# Designing a nanobody against EutN

The target is the bacterial ethanolamine utilization protein EutN.

Target sequence: MQLAKVVGNVVSTSKDERLVGFKLLLIRKIDENENYIGELEIAVDTVGAGAGEVVIVVRSGGARHAAGREQAPLDAAIVGIVDTVEMEM

Starting nanobody, numbered sequentially along the chain: EVQVVESGGGLVQPGGSLRLSCAASGFDSSTNDYATAWYRQAPGNQHERVAIIADDGGTLYRDSVKGRFTISRDNAKNTGYLQMNSLKSEDTAVYYCATLIVYYEGGPRLTNYWGQGTQVTVSS

In silico complex, binder last:
């Protein structure tokens, strides 16, 4: 898993691809100072992240043995928001 | 069952140091990716992220602790650490460790496992 920042939304006018029903965000990998160290990427948002938020990202190459799912429509998925990881306090 | 246990809190004077530990168990760290994060909460406040370390070694710190706190992890022991130096009264809080585990079955998802919290008090 990697740390990235959401830098924008993907504005899609198409709705008849494998991406229908997915929220798509633009992200870039960051270093410890939040400097961008990666290219602009499209990721599937599974957690409702917004622009400017630091997120936790997993990639298809990091798939483990649980489900063996290789058919994700994109290589990257946002699975958490660092500052809003819920704590039922 | 995944268990997360914090230790190392206490009472210190301003300018002092503490080292918090976060021991995680009950999962297969050889097959699951995980991150270690530290959050803190003062009475009457919302919790805030202090630091996070991902499994690729990437780190982030809250701006108010940069240069004073260092997060690390020992993968052989599934234990995370927060070295807190130059402590200030505003660092007084309950510190919570989170172990953030990615599960891939049915698509990737993050599950958060929280410890009980450890009190850090900075007072002269």
């Amino acid at each position: 898993m990697q740390l990235a920042k959401v830098v924008g939304n993907v504005v899609s006018t198409s709705k008849d691809e494998r991406l229908v029903g997915f929220k798509l965000l633009l992200i870039r990998k960051i270093d410890e100072n939040e400097n961008y160290i990666g290219e602009l990427e499209i990721a599937v948002d599974t957690v409702g992240a917004g622009a400017g938020e630091v997120v936790i990202v997993v990639r298809s190459g990091g798939a483990r043995h649980a489900a063996g799912r290789e058919q994700a429509p994109l290589d990257a998925a946002i699975v958490g928001i660092v500052d809003t990881v819920e704590m039922e306090m | 069952e995944v268990q997360v246990v914090e230790s190392g809190g206490g009472l210190v004077q301003p300018g002092g140091s503490l080292r918090l530990s976060c021991a995680a168990s009950g999962f297969d760290s050889s097959t699951n990716d995980y991150a270690t994060a530290w959050y803190r909460q003062a009475p009457g406040n919302q919790h805030e992220r202090v630091a996070i370390i991902a499994d690729d070694g990437g780190t982030l710190y809250r701006d108010s602790v940069k240069g004073r706190f260092t997060i690390s992890r020992d993968n052989a022991k599934n234990t995370g650490y927060l070295q807190m130096n130059s402590l200030k009264s505003e660092d007084t809080a309950v510190y919570y460790c989170a172990t953030l585990i990615v599960y891939y079955e049915g698509g990737p998802r993050l599950t958060n496992y929280w410890g009980q919290g450890t009190q850090v008090t900075v007072s002269s």

All structures and binding outcomes here are computed predictions, and none has been checked by experiment.

## Trial 1

Q: How does the nanobody fare with Ile52→Leu, Gly107→Arg and Asn112→Phe?

A: It underperforms in silico, so the starting design remains the reference, the best design so far. Leu52 touches target Leu3 and Val82 as isoleucine does, Phe112 stays against target Val85, and Arg107 finds no lasting partner. Elsewhere, binder Arg49 gains a salt bridge to target Glu34, while binder Asp56 loses its bridge to target Lys29. These and other mixed shifts single out no one substitution.

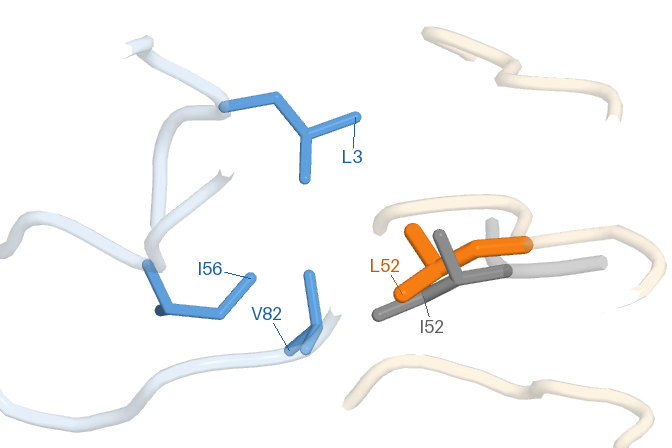
Ile52→Leu beside target Leu3, Ile56 and Val82, with the old side chain gray, the new one orange and target residues blue. Here and below, any dashes link polar atoms that lie close in one sampled model; the text follows the consensus of the predictions, so the two can differ.

## Trial 2

Q: What is the effect of Ala54→Val, in the binder's CDR2 loop?

A: Predicted binding is improved, and this variant becomes the reference. Alanine reaches target Met1, while valine also reaches Leu3. Its extra methyl groups probably fill space between these hydrophobic side chains.

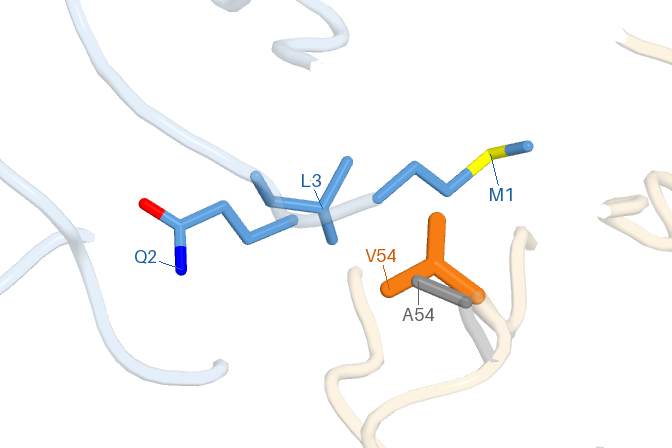
Ala54→Val with target Met1, Gln2 and Leu3.

## Trial 3

Q: What follows from Asp55→Gly, also in CDR2?

A: Predicted binding is essentially unchanged, and the reference keeps Asp55. Glycine gives up the aspartate's hydrogen bond to the backbone of target Met1 and only grazes that residue. Binder Asp33 and the backbone of Asp56 now bond to it instead, which may offset the loss.

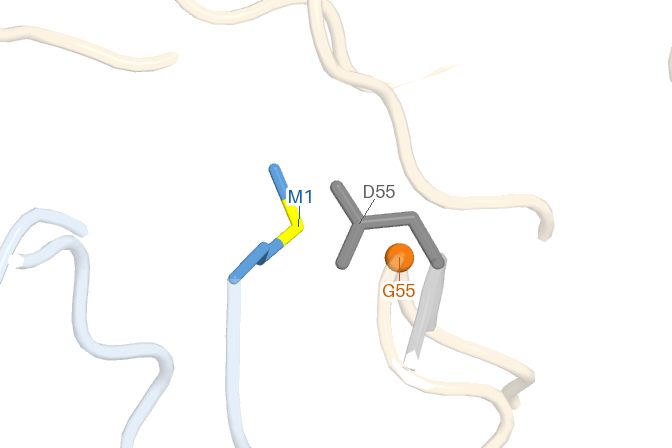
Asp55→Gly next to target Met1.

## Trial 4

Q: How does Val54→Ala combined with Asn112→Asp compare with the reference?

A: The pair is inferior by the score and is dropped. Ala54 loses touch with target Leu3, reversing trial 2. In CDR3, Asp112 still meets target Val85 but brings a negative charge near target Glu88. Repulsion may add to the cost, though its share is not isolated.

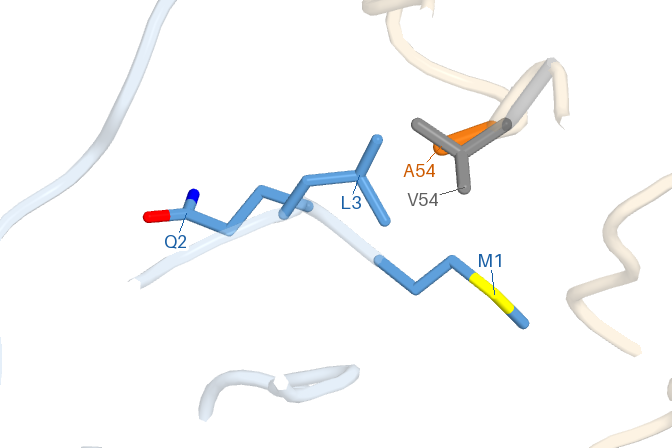
Val54→Ala beside target Met1, Gln2 and Leu3.

## Trial 5

Q: What happens with Tyr34→Val, Asp56→Trp and Pro108→Ser, one in each CDR?

A: Predicted binding is greatly reduced, and the reference stands. Trp56 has no stable partner, whereas aspartate touches target Gln2 and forms a salt bridge with Lys29. Neighboring binder Asp55 also lets go of target Met1. Ser108 trades proline's nonpolar contacts with target Val58 and Val79 for contacts with Gly62 and Ala66, including a hydrogen bond to the Gly62 backbone. Binder position 34 stays peripheral, so the other two substitutions are likelier causes.

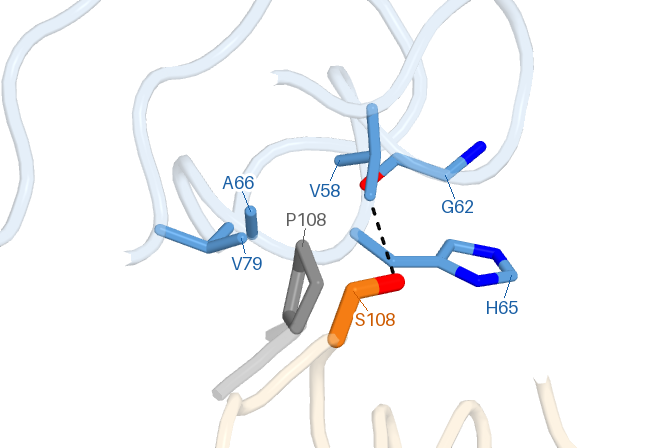
Pro108→Ser among target Val58, Gly62, His65, Ala66 and Val79.

## Trial 6

Q: What does Asp56→Trp do when paired with Leu110→Phe in CDR3?

A: The variant underperforms badly in silico and is discarded. The substitutions remove the charge that pairs with target Lys29 and enlarge the side chain resting against target Val79. Either could matter, but the complex cannot be modeled reliably, so the new contacts are unknown.

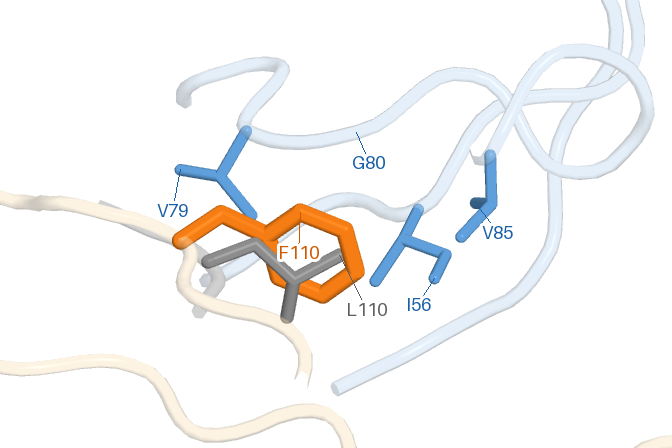
Leu110→Phe with target Ile56, Val79, Gly80 and Val85.

## Trial 7

Q: How do Asp55→Ser, Thr59→Val and Tyr104→Lys affect the design?

A: Together they outperform the reference in silico, and all three are carried forward. Ser55 keeps the hydrogen bond to the target's Met1 backbone, which binder Asp33 and Asp56 now also engage. Val59 lies against target Glu32 without threonine's hydrogen bond, and Lys104 gives up a faint contact with target Val58. Fuller bonding around Met1 may explain the gain: unlike in trial 3, the new bonds come while position 55 keeps its own. No substitution is isolated, however.

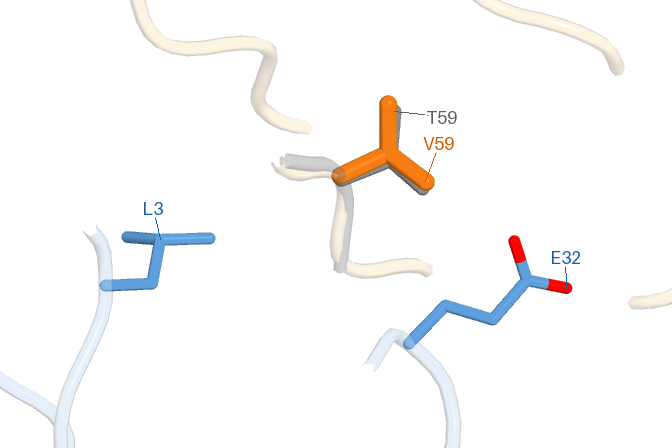
Thr59→Val near target Leu3 and Glu32.

## Trial 8

Q: What comes of Ser55→Trp, Gly58→Tyr and Asn112→Ala?

A: The set is predicted to be strongly deleterious and is not kept. In the reference, Ser55 bonds to target Met1, Gly58 grazes target Leu3, and Asn112 meets target Val85. Two aromatic rings in CDR2 might crowd the start of the target chain, but there is no trustworthy model of the complex to confirm this.

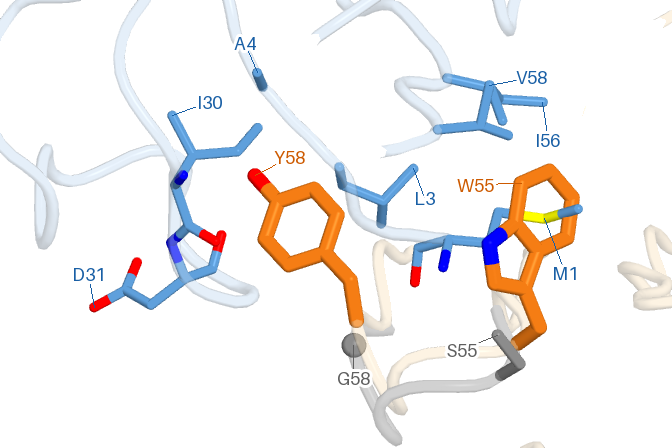
Ser55→Trp and Gly58→Tyr laid onto the reference's pose, near target residues including Met1, Leu3, Ile30 and Asp31.

## Trial 9

Q: How does the binder respond to Leu60→Glu in CDR2?

A: It is far inferior by the score, so Leu60 stays. Leucine lies against target Glu32, Glu34 and Val54. Glutamate keeps the Val54 contact but places its charge close to Glu34, making repulsion a likely cause. Hydrogen bonds from binder Asp56 to target Met1 and from binder Lys66 to target Asn33 also disappear.

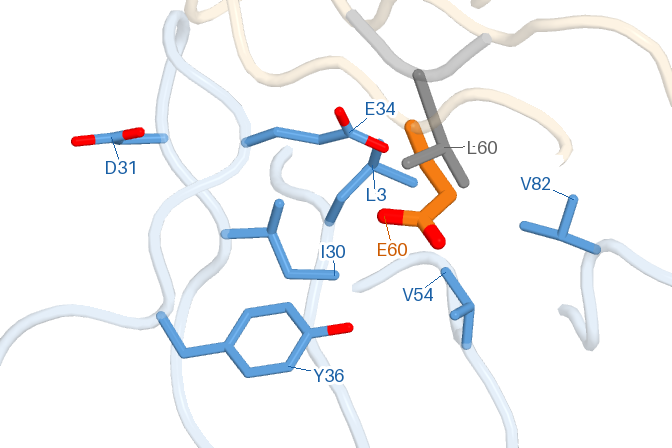
Leu60→Glu among target residues including Leu3, Asp31, Glu34 and Val54.

## Trial 10

Q: What is the outcome of Tyr34→Lys with Val59→Ile?

A: The pair is predicted to be roughly neutral, and the reference is retained. Binder residue 34 only brushes target Met1 with either side chain. Ile59 exchanges valine's contact with target Glu32 for glancing ones with Leu3, Asp31 and Glu32. Both positions appear to lie at the rim of the interface, where side chains usually have more freedom.

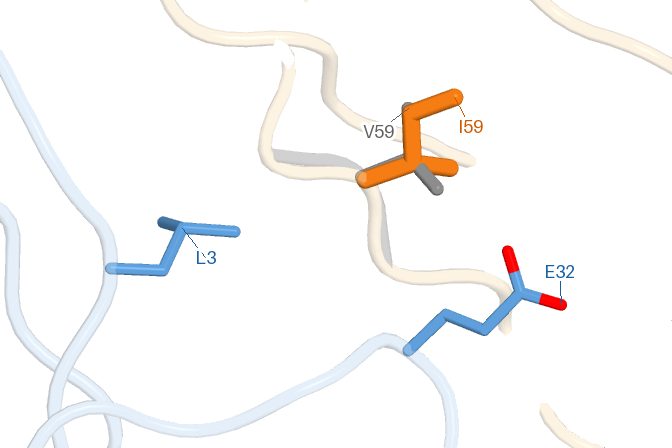
Val59→Ile beside target Leu3 and Glu32.

## Trial 11

Q: Where do Ala35→Ile, Ile52→Phe and Asp56→Ser leave the design?

A: Predicted binding is sharply reduced, and none is adopted. Serine cannot reproduce aspartate's salt bridge to target Lys29. The other substitutions add bulk where the reference approaches target Met1, Ile56 and Val82. Lost charge pairing and crowding are both plausible, but the binder's placement is too uncertain to decide.

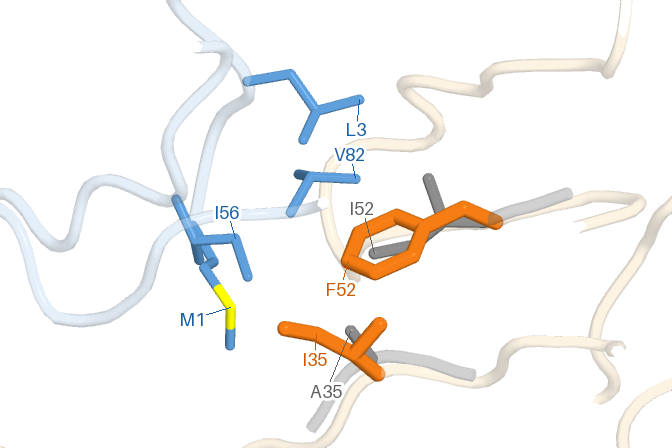
Ile52→Phe and Ala35→Ile with target Met1, Leu3, Ile56 and Val82.

## Trial 12

Q: What does Asn112→Met do on its own?

A: It underperforms in silico, and Asn112 remains. Both side chains touch target Val85, so the local contact does not explain the result. Elsewhere, the binder's framework residue Tyr39 loses its hydrogen bond to the target's Val82 backbone and its contact with Val85, and binder Ile52 parts from Val82. Methionine may shift how the nanobody sits.

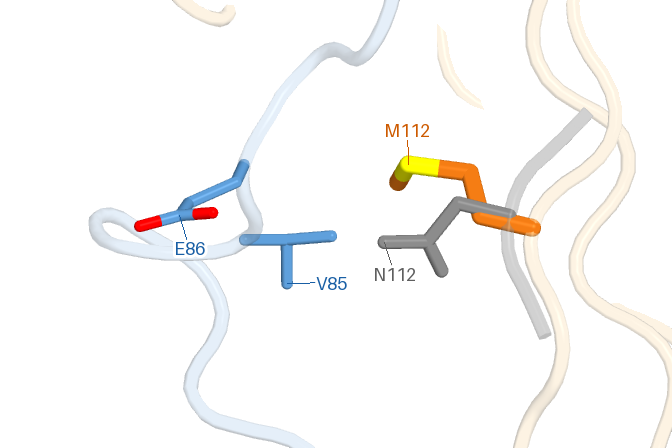
Asn112→Met next to target Val85 and Glu86.

## Trial 13

Q: How does a variant with Asp33→Phe, Leu60→His and Arg109→Ile perform?

A: By the score it is far inferior, and it is set aside. Phenylalanine's side chain cannot make Asp33's hydrogen bond to target Met1, and histidine puts a polar ring in place of the leucine beside target Val54. Binder Arg109 only skims target Val79 in the reference. The first two substitutions are thus more suspect, though no dependable bound arrangement emerges.

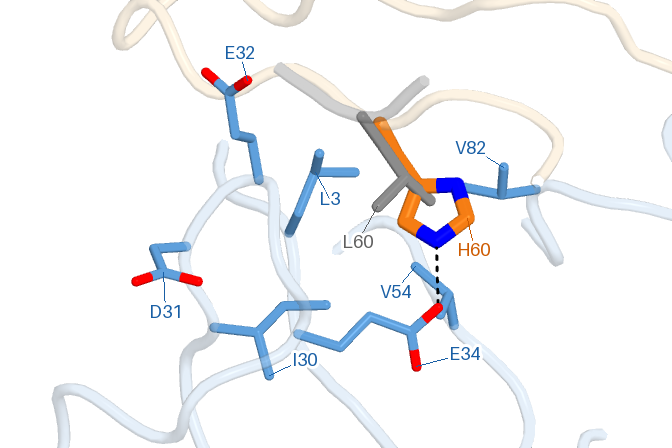
Leu60→His among target residues including Glu32, Glu34, Val54 and Val82.

## Trial 14

Q: What is predicted for Asp33→Leu together with Val54→His?

A: The pair is predicted to be highly deleterious, leaving the reference in place. There, Asp33 bonds to the target's Met1 backbone, and Val54 nestles against target Met1, Gln2 and Leu3. Leucine lacks a polar group and histidine may be too large, but these are inferences, since the variant cannot be placed with confidence.

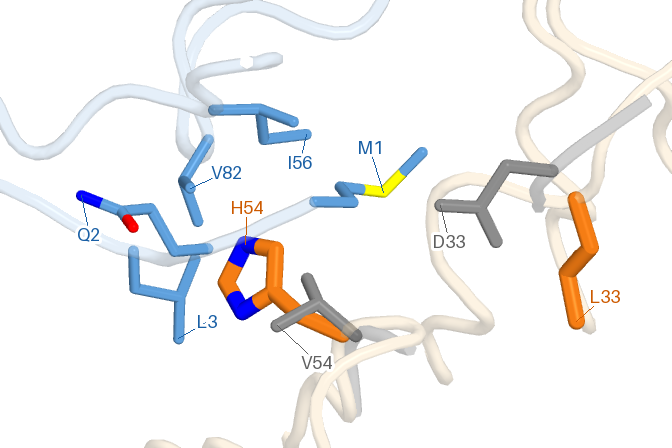
Val54→His and Asp33→Leu laid onto the reference's pose, with target Met1, Gln2, Leu3, Ile56 and Val82.

## Trial 15

Q: What results from Val59→Thr and Asn112→Pro?

A: Predicted binding is about unchanged, and neither is carried forward. Thr59 regains its hydrogen bond to target Glu32, and Pro112 keeps the contact with target Val85. Unless opposing effects cancel, binder position 59 accepts either of these similarly shaped side chains, which cautions against crediting valine for trial 7.

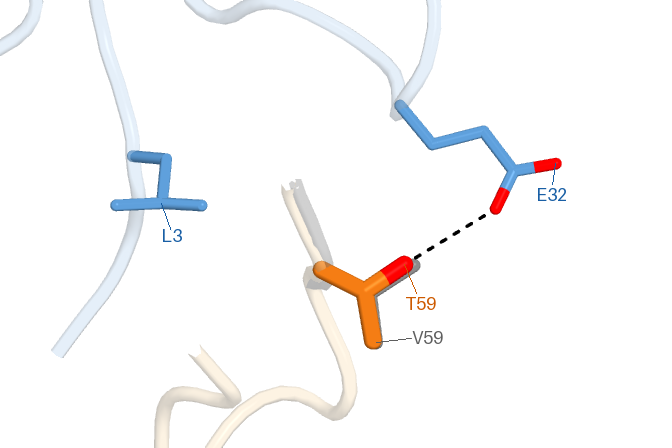
Val59→Thr with target Leu3 and Glu32.

## Trial 16

Q: How does the design fare with Ser55→Asn, Gly58→Leu and Tyr61→Glu, all in CDR2?

A: It underperforms by a wide margin in silico and is dropped. Asn55 preserves the hydrogen bond to target Met1, Leu58 gains contacts with target Leu3, Asp31 and Glu32, and Glu61 loses tyrosine's light touch on Glu32. Meanwhile, binder Val54 and Asp56 separate from target Gln2, and Asp56 loses its backbone bond to Met1. The added contacts may come at the price of displacing the loop.

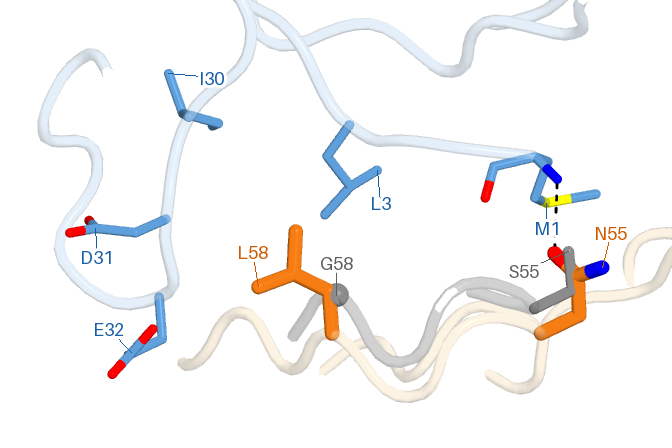
Gly58→Leu and Ser55→Asn near target Met1, Leu3, Ile30, Asp31 and Glu32.

## Trial 17

Q: What is the effect of Leu60→Phe alone?

A: Predicted binding is reduced, so the reference keeps leucine. Phenylalanine still touches target Glu34 and Val54 but no longer Glu32. The penalty is smaller than with glutamate, suggesting that nonpolar character suits this site but a flat, rigid ring fits less well than a branched chain.

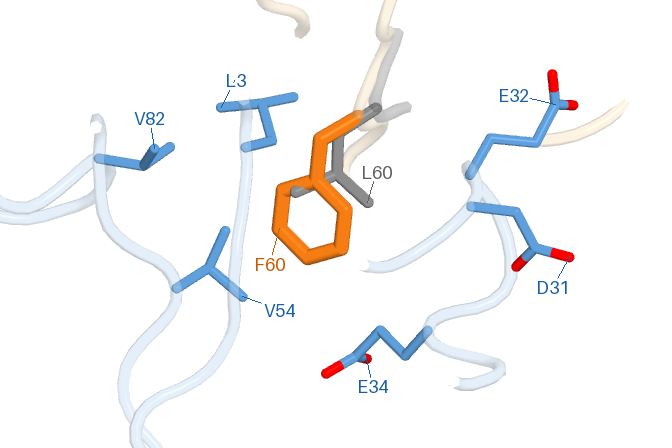
Leu60→Phe among target Leu3, Asp31, Glu32, Glu34, Val54 and Val82.

## Trial 18

Q: How do Ala35→Ile, Val54→Ala and Pro108→Asn compare with the reference?

A: The combination is much inferior by the score and is rejected. Ile35 gains contact with target Met1 and Ile56, but Ala54 hardly reaches target Met1, Gln2 and Leu3. Asn108 leaves target Val58 and Val79, instead bonding to the Gly62 backbone and touching His65. Trial 2 suggests that alanine bears part of the cost, and, as in trial 5, a polar replacement for proline accompanies a large drop.

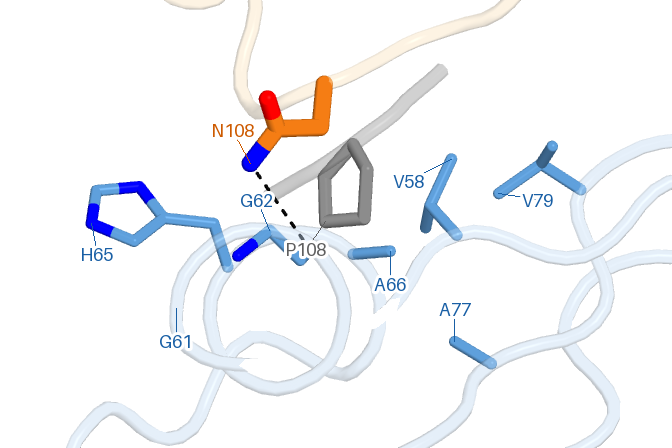
Pro108→Asn with target residues including Val58, Gly62, His65 and Val79.

## Trial 19

Q: What happens with Thr36→Ile in CDR1 and Ile52→Met in CDR2?

A: The variant is superior by the score and becomes the reference. Binder residue 36 has no persistent target contact before or after, and Met52 touches target Ile56 and Val82 just as isoleucine does. Binder Leu60 moves from target Glu34 and Val54 to Leu3 and Val82, while binder Tyr39 loses its hydrogen bond to Val82. The more hydrophobic setting for Leu60 may help, but the contacts do not clearly explain the gain or assign it to either substitution.

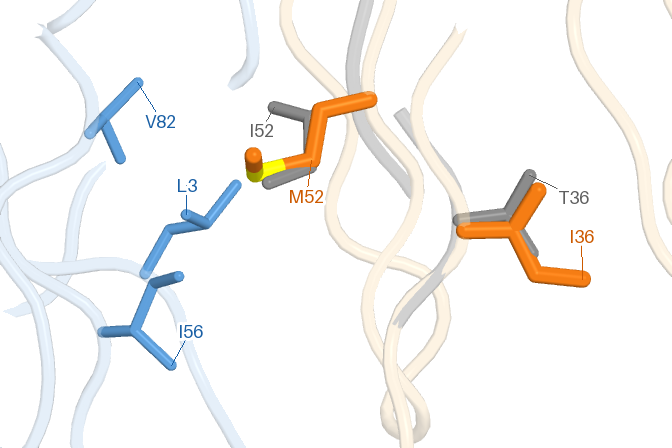
Ile52→Met and Thr36→Ile with target Leu3, Ile56 and Val82.

## The resulting design and what EutN favors

The best design overall comes from trial 19: EVQVVESGGGLVQPGGSLRLSCAASGFDSSTNDYAIAWYRQAPGNQHERVAMIVSDGGVLYRDSVKGRFTISRDNAKNTGYLQMNSLKSEDTAVYYCATLIVYKEGGPRLTNYWGQGTQVTVSS

It carries Thr36→Ile, Ile52→Met, Ala54→Val, Asp55→Ser, Thr59→Val and Tyr104→Lys. It far outperforms the starting nanobody in silico, and its interface is predicted with moderate confidence.

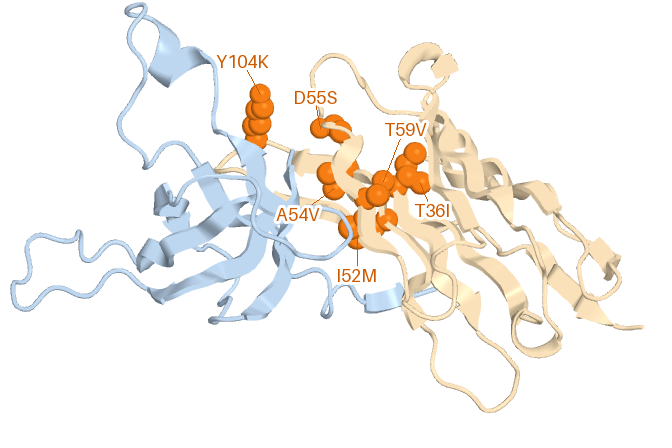
The final complex, with the target pale blue, the binder pale orange and side chains that differ from the start as orange spheres.

The predictions favor a binder that holds the start of the target chain with compact residues. Binder Asp33, Ser55 and Asp56 hydrogen-bond to the Met1 backbone, and Asp56 also pairs with target Lys29. Binder Val54 fits against target Met1, Gln2 and Leu3, and is the only substitution predicted to help when tested alone.

Nonpolar side chains carry much of the rest. Binder Met52 and Leu60 cover target Leu3, Ile56 and Val82, while binder Val102, Pro108 and Leu110 cover target Val58 and Val79. Binder Leu100 and framework Tyr39, His47, Tyr96 and Trp114 line the target's stretch from Val85 to Met89, and framework Arg49 forms a salt bridge with target Asp83. These framework positions, like Leu100 and Val102, are never varied, so their importance rests on modeled contacts alone.

The predictions disfavor a negative charge or phenylalanine at binder position 60, alanine at 54 and methionine at 112. With less certainty, because the substitutions come in groups, they also argue against bulky residues at 54, 55 and 58, the loss of Asp33 or Asp56, and polar replacements for Pro108.